Biochemist: What is the starting design, and how does it sit? The target is a PDZ domain-containing protein from Oceanobacillus: MGIVHSSAKGNIGTEVLQVKESSTADTAEIKPNDIILEMDGDKITGYEAFELTLNKRAVHSYVHLIILRKNKRISVNCMVDNYPETY

The binder is a nanobody, numbered sequentially along its chain: QVQLVQSGGGLVQAGGSLRLSCAASVRDFDFVSFGWYRQAPGKQRELVADINPLGDTDYADSGKGRFTISRDNAKNTVYLQMNRLKPEDTAVYYCHAEDFLGPPNEAWGQGTQVTVSS

This is the structural model for those sequences.
Amino acid sequence: MGIVHSSAKGNIGTEVLQVKESSTADTAEIKPNDIILEMDGDKITGYEAFELTLNKRAVHSYVHLIILRKNKRISVNCMVDNYPETY
Amino acid sequence: QVQLVQSGGGLVQAGGSLRLSCAASVRDFDFVSFGWYRQAPGKQRELVADINPLGDTDYADSGKGRFTISRDNAKNTVYLQMNRLKPEDTAVYYCHAEDFLGPPNEAWGQGTQVTVSS
């Protein structure tokens, strides 16, 4: 997916810190400071929840994400790839 | 699915204070964004304050410095503390919720009258 992310406070999602240029996350228009709250109906409480949920998905499949951006709910579809998602 | 029940409000003299409450019936309160809106007679409903799931707040200029939105996740309740009330604050106040999980889902409270007398 091509993001660097970290658990947001209060077990409320994982915060996007960086988006790798030309990644599937970049193509989906995911931005730094987005908070990812849900993947395919599964609640994302933080870094580990995101990674565990993503690891269940096939490479080149699409996941549906719910994102908090500037107090707005944003819905995106993003393709799963082989890029590492951690630092 | 989100249900909001408001309480508080009433008649108060100018310079007084009121605290409005909004109890939410929702599965994952911590992932819900809330706002307080008000509507005076003959005017459009306007945002007063909002609070996101992370606890970040934002205020309209009309109440900035006088009004405080807060949330108590343990009690599934949102508050609006209104201090130094003015007659211009007279309106029906509504709480609003947007559940960020699942399909788009929002709800409004039933409204509560706030009347500030001079």

Structural biologist: Every structure and binding outcome here is a computed prediction, with nothing measured in an assay. In the binder's CDR1, D28 forms a salt bridge with target K43, and F31 lies against target I12, L37 and K43. In CDR2, N52 hydrogen-bonds to target N71, L54 rests on target K9, I12, I35 and L68, and D56 pairs with target K9. In CDR3, F100 and L101 share target L37, while the backbone at 100 and G102 hydrogen-bonds to target R73, with G102 also bonding to target E38.

Biochemist: Say whether F100Y in the binder raises predicted binding.

Structural biologist: It doesn't; it lowers it sharply. F100 lies against target L37, L68, K72 and R73, but with tyrosine the binder has no reliable placement. The added hydroxyl may be hard to accommodate beside those leucines.

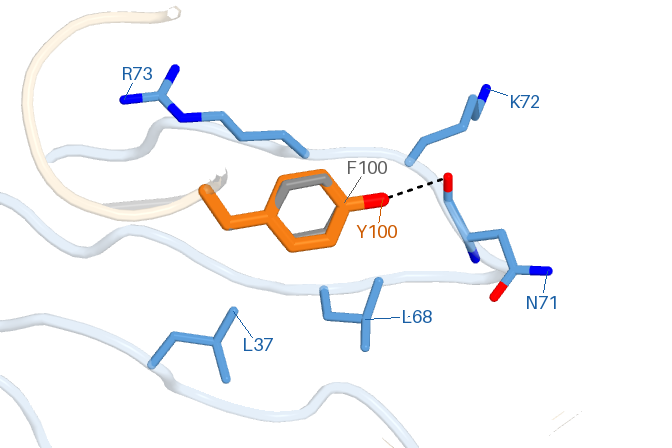
F100Y beside target L37, L68 and R73, with the old side chain gray, the new one orange and target residues blue. These views use one predicted model apiece and draw its polar contacts as dashes; the text follows the consensus of the predictions, so the two can differ.

Biochemist: Do D30E and N52G give the target a stronger partner than the starting design?

Structural biologist: No, a much weaker one is predicted, with no dependable pose. Binder D30 only grazes target I12, whereas N52 hydrogen-bonds to target N71. Losing that amide is the likelier cause, though the edits come together.

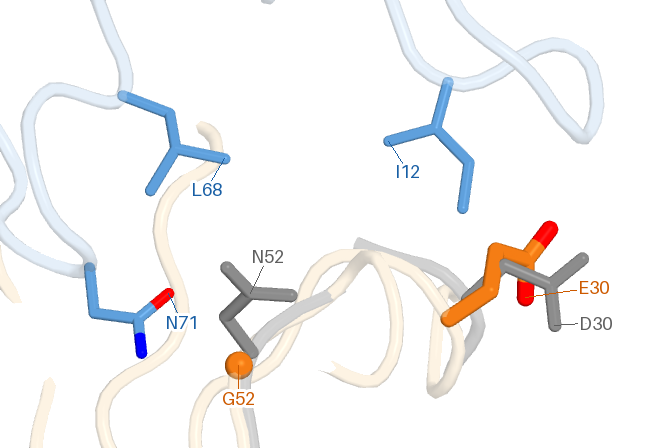
N52G and D30E with target I12, L68 and N71.

Biochemist: Tell me if F100L compromises binding.

Structural biologist: It doesn't; it strengthens predicted binding and becomes the current lead. Leucine keeps the packing on target L37, L68 and R73 and the backbone bond to R73, giving up target K72. Binder E98 now reaches target R73, while binder L54 leaves target L68 and D56 loses its salt bridge. A smaller hydrocarbon probably fits this patch more comfortably than a ring.

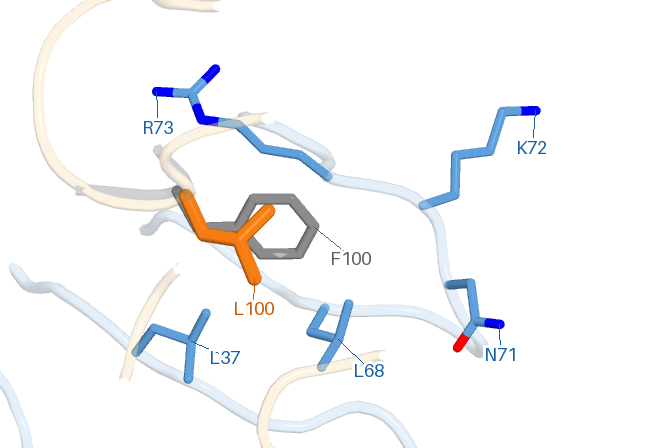
F100L with target L37, L68, K72 and R73.

Biochemist: With F31Y and D50M added, what would you anticipate?

Structural biologist: A predicted improvement, so both join the current lead. Binder Y31 keeps the ring's contacts with target I12, L37 and K43 and adds hydrogen bonds to the backbone of target N11 and I44. Binder M50 still touches target N71 but loses aspartate's hydrogen bond, and N52 packs less against that residue. The hydroxyl is an appealing explanation, but either edit could be responsible.

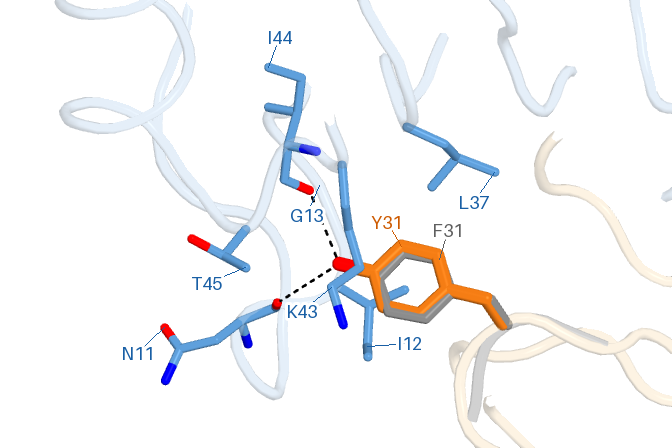
F31Y with target N11, I12, L37, K43 and I44.

Biochemist: Do D56G and D99Q raise binding?

Structural biologist: They do in the prediction, and both are carried forward. Before and after, binder position 56 only brushes target N71, and 99 only brushes target R73, so contacts don't explain the gain. Shedding negative charge or changing loop flexibility might contribute.

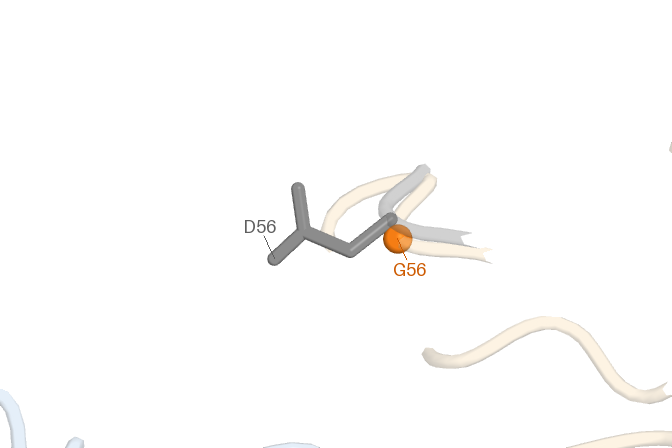
D56G, with no target residue near enough to draw.

Biochemist: Would L100M with N105S make a stronger partner than the current lead?

Structural biologist: No, an equivalent one by prediction, so neither is kept. Binder M100 retains target L37 and R73, including the backbone bond, but loses target L68, while binder D30 picks up target I12. Position 105 has no lasting contact either way. A flexible, nonpolar chain seems tolerable at 100.

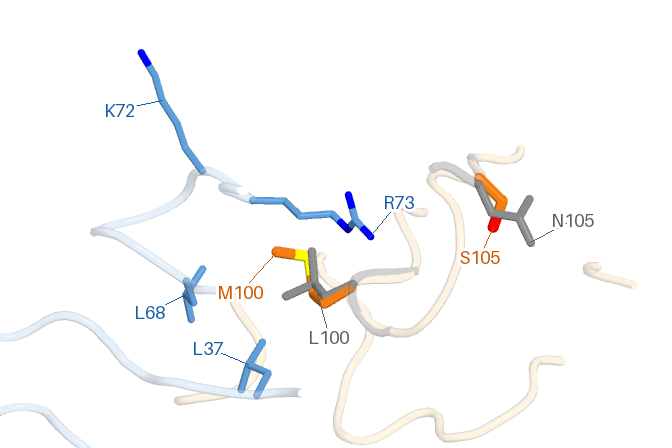
L100M and N105S with target L37, L68 and R73.

Biochemist: Tell me if L54V and L101M compromise binding.

Structural biologist: Yes, predicted binding is badly compromised. The shorter binder V54 keeps target I12 and I35 but no longer reaches K9. Binder M101 adds target E38 to L37 and K43. Elsewhere, binder D30 and P53 gain contacts, and E98 slips off target R73. The interface seems to shift, and this round can't apportion the blame.

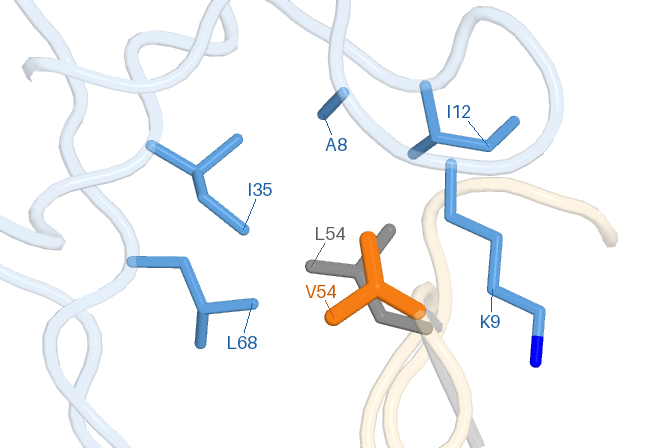
L54V with target K9, I12 and I35.

Biochemist: What would you expect from L100R?

Structural biologist: A steep decline in predicted binding, with no trustworthy pose. Binder L100 nestles against target L37 and L68. Arginine would bring a long, charged chain to that greasy patch, next to positive target R73, which plausibly explains the loss.

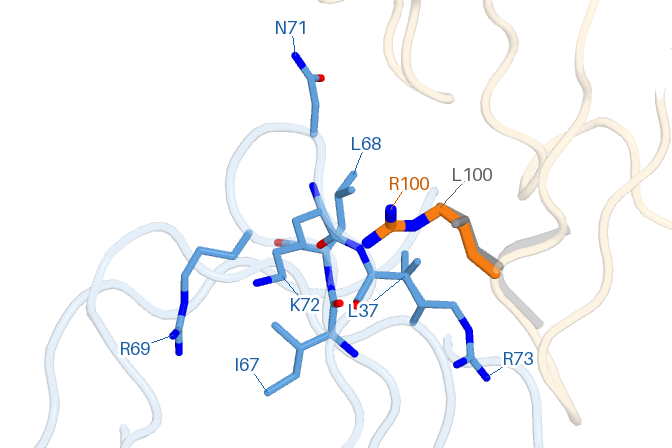
L100R laid onto the earlier design's pose, with target L37, L68, K72 and R73.

Biochemist: Say whether N105S with E106D raises binding.

Structural biologist: It doesn't; predicted binding is flat, and the current lead stays. Neither binder position holds a consistent target contact, before or after. Binder E98 loses its packing on target R73, apparently at little cost.

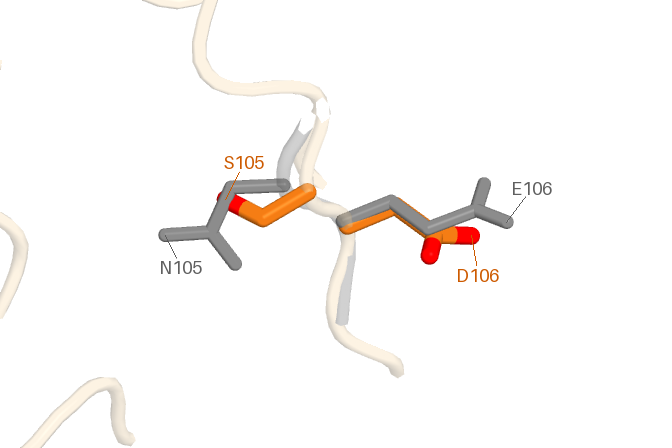
N105S and E106D, with no target residue near enough to draw.

Biochemist: Do L54H and L100I give the target a stronger partner?

Structural biologist: No, a far weaker one is predicted, and its placement is uncertain. Histidine puts a polar ring where binder L54 meets target K9, I12 and I35. Isoleucine branches closer to the backbone than binder L100 and may fit target L37 and L68 poorly. Either could be the problem.

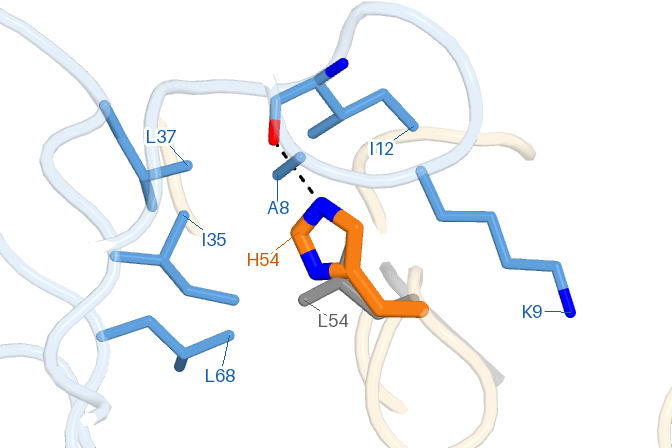
L54H with target K9, I12, I35 and L68.

Biochemist: Are Y31H and L101D harmful to binding?

Structural biologist: Yes, severely in the prediction, which finds no settled pose. Binder Y31 and L101 both cover target L37 and K43. Histidine probably can't reproduce tyrosine's bond to the target I44 backbone, and aspartate brings charge beside target L37 and acidic E38. Their separate effects are unknown.

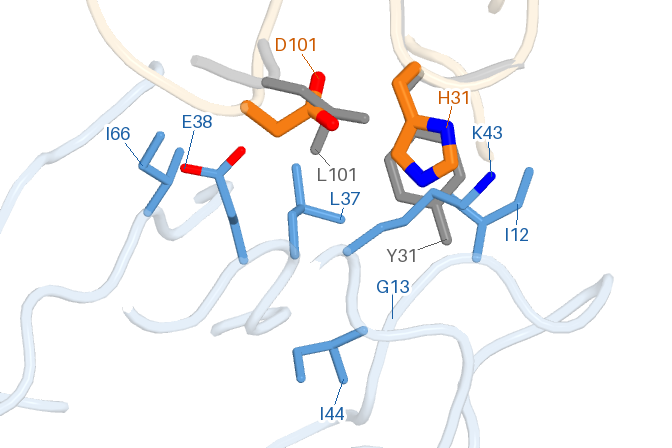
Y31H and L101D laid onto the earlier design's pose, with target L37, E38, K43 and I44.

Biochemist: What outcome would you anticipate for D28Y?

Structural biologist: A large predicted decline. Binder D28's salt bridge with target K43 disappears, and tyrosine finds no stable contact in its place. Binder Y31 also loses target L37 and its bond to I44, and E98 leaves target R73. The charge pair may help hold CDR1 in position.

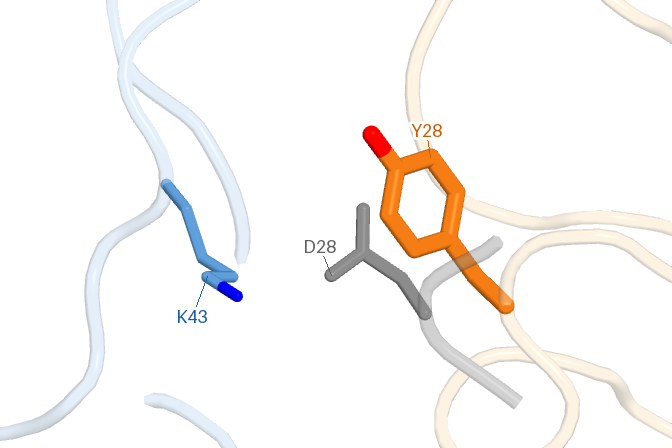
D28Y with target K43.

Biochemist: Does G102K raise binding?

Structural biologist: It doesn't; predicted binding falls. Binder K102 keeps the backbone bond to target E38 and packs against target E38, H64 and I66, but the backbone bond to target R73 goes, as does binder E98's contact there. Binder P53 and L101 gain contacts too, without rescuing it. Glycine probably permits a loop shape that satisfies both backbone partners.

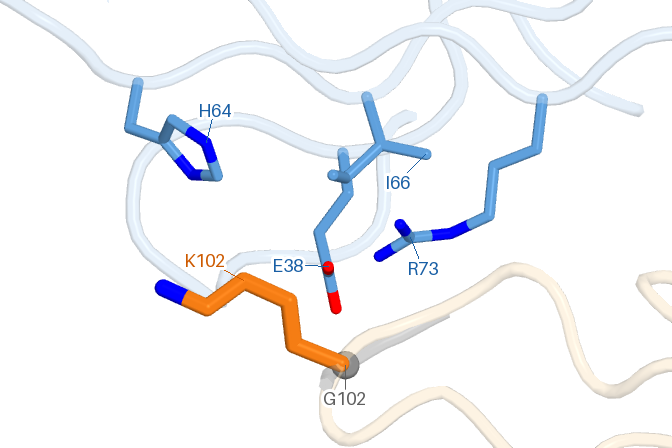
G102K with target E38, H64, I66 and R73.

Biochemist: Would L100Y make a stronger partner than the current lead?

Structural biologist: No, a much weaker one, as modelled. Binder Y100 keeps leucine's contacts, adds target K72 and hydrogen-bonds to the backbone of target N71, while binder L101 gains target E38. Yet binder L54 loses target K9, and E98 loses target R73. Tyrosine fares badly here in both backgrounds, perhaps because its bulk displaces neighbouring parts of the binder.

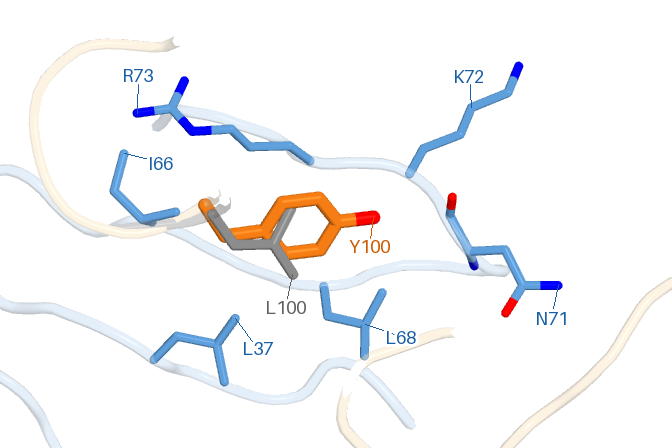
L100Y with target L37, L68, N71, K72 and R73.

Biochemist: Tell me if N52H and L54F compromise binding.

Structural biologist: Yes, heavily by prediction, leaving no credible pose. In the current lead, binder N52 touches target L68 and hydrogen-bonds to target N71 and the K70 backbone, while L54 fits against target K9, I12 and I35. Rings may crowd this stretch of CDR2, though neither edit is isolated.

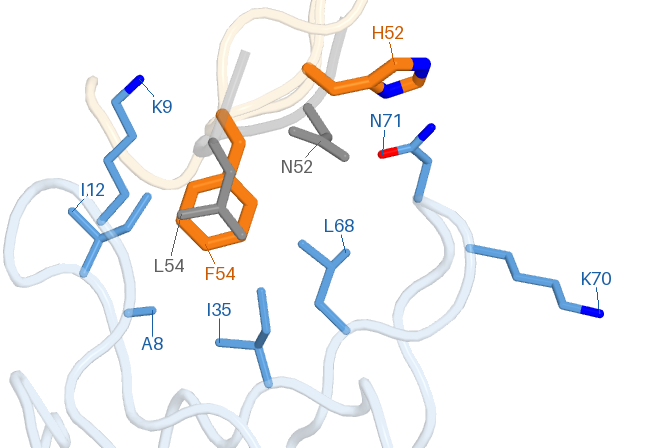
L54F and N52H with target K9, I12, I35, K70 and N71.

Biochemist: And what would you expect from G56N with E98Q?

Structural biologist: A decline in predicted binding. Binder position 56 just skims target N71 with either residue. Binder E98 lies against target R73, whereas neutral Q98 hardly meets it. Weaker charge attraction could be the reason, but so could losing glycine's flexibility.

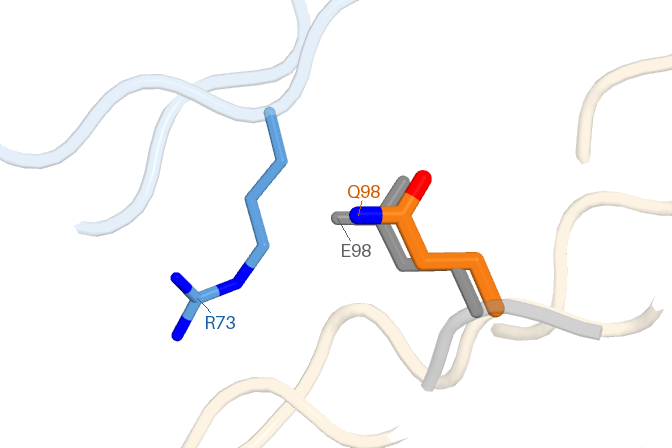
E98Q with target R73.

Biochemist: Say whether L54Y with G102K raises binding.

Structural biologist: It doesn't; predicted binding drops sharply, and no pose is convincing. Binder L54 normally rests on target K9, I12 and I35, and G102 bonds to target E38 and R73. G102K alone does less damage and keeps a pose, suggesting that the bulky tyrosine adds harm of its own.

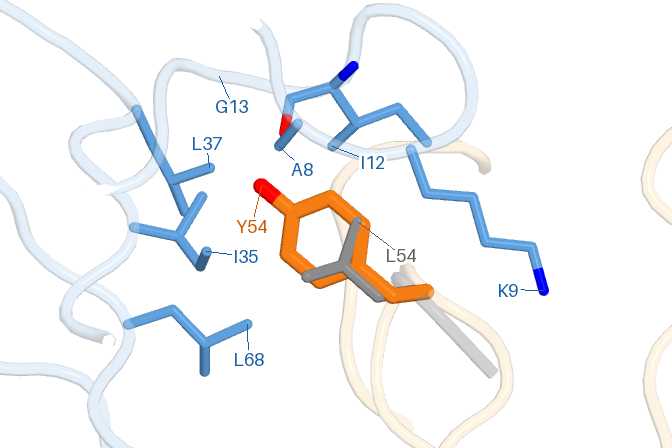
L54Y laid onto the earlier design's pose, with target K9, I12, I35 and L68.

Biochemist: Does L101M by itself give the target a stronger partner?

Structural biologist: No, a far weaker one is predicted. Binder M101 keeps target L37 and K43 and adds E38, but binder Y31 loses its bond to the target I44 backbone, and E98 loses target R73. Methionine's longer chain may unsettle its neighbours. This edit could also account for the earlier drop alongside L54V, leaving valine's effect unresolved.

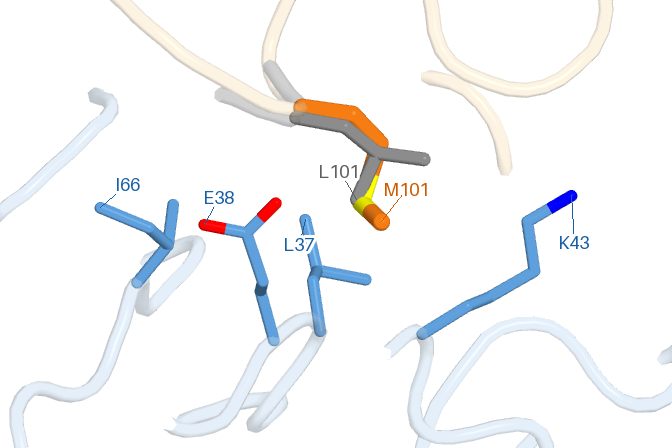
L101M with target L37, E38, K43 and I66.

Biochemist: Which design is best overall?

Structural biologist: The one carrying F31Y, D50M, D56G, D99Q and F100L, with a confidently modelled interface and predicted binding far above the start: QVQLVQSGGGLVQAGGSLRLSCAASVRDFDYVSFGWYRQAPGKQRELVAMINPLGGTDYADSGKGRFTISRDNAKNTVYLQMNRLKPEDTAVYYCHAEQLLGPPNEAWGQGTQVTVSS

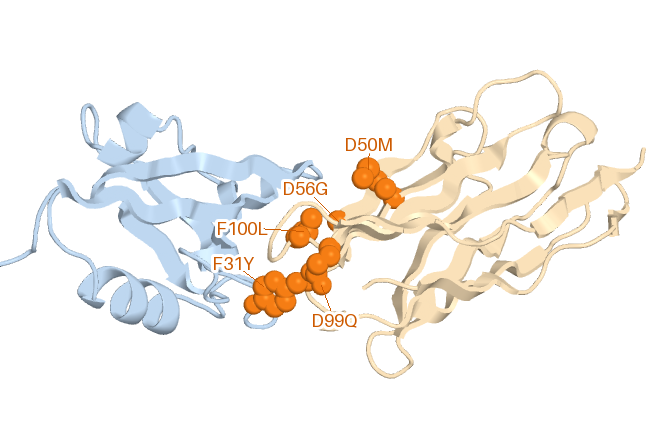
The whole final complex, with the target pale blue, the binder pale orange and side chains that differ from the start as orange spheres.

Biochemist: So what does this target want from a binder?

Structural biologist: The predictions favor compact, nonpolar side chains over target L37 and L68, flanked by polar anchors. That means leucines at binder 100 and 101, with methionine apparently tolerated only at 100. They favor an acid at binder 28 for target K43, and glycine at 102, whose backbone bonds to target E38 and R73.

With less certainty, because these edits come in pairs, they favor binder Y31 reaching the target I44 backbone, N52 bonding to target K70 and N71, L54 against target I12 and I35, and E98 near target R73. M50, G56 and Q99 accompany gains without individual credit, while binder 105 and 106 accept the small changes tried.

They disfavor tyrosine or arginine at binder 100, methionine at 101, lysine at 102, losing the acid at 28, and probably rings at 54. Against this target, a longer side chain that gains contacts while its neighbours lose theirs tends to lower predicted binding.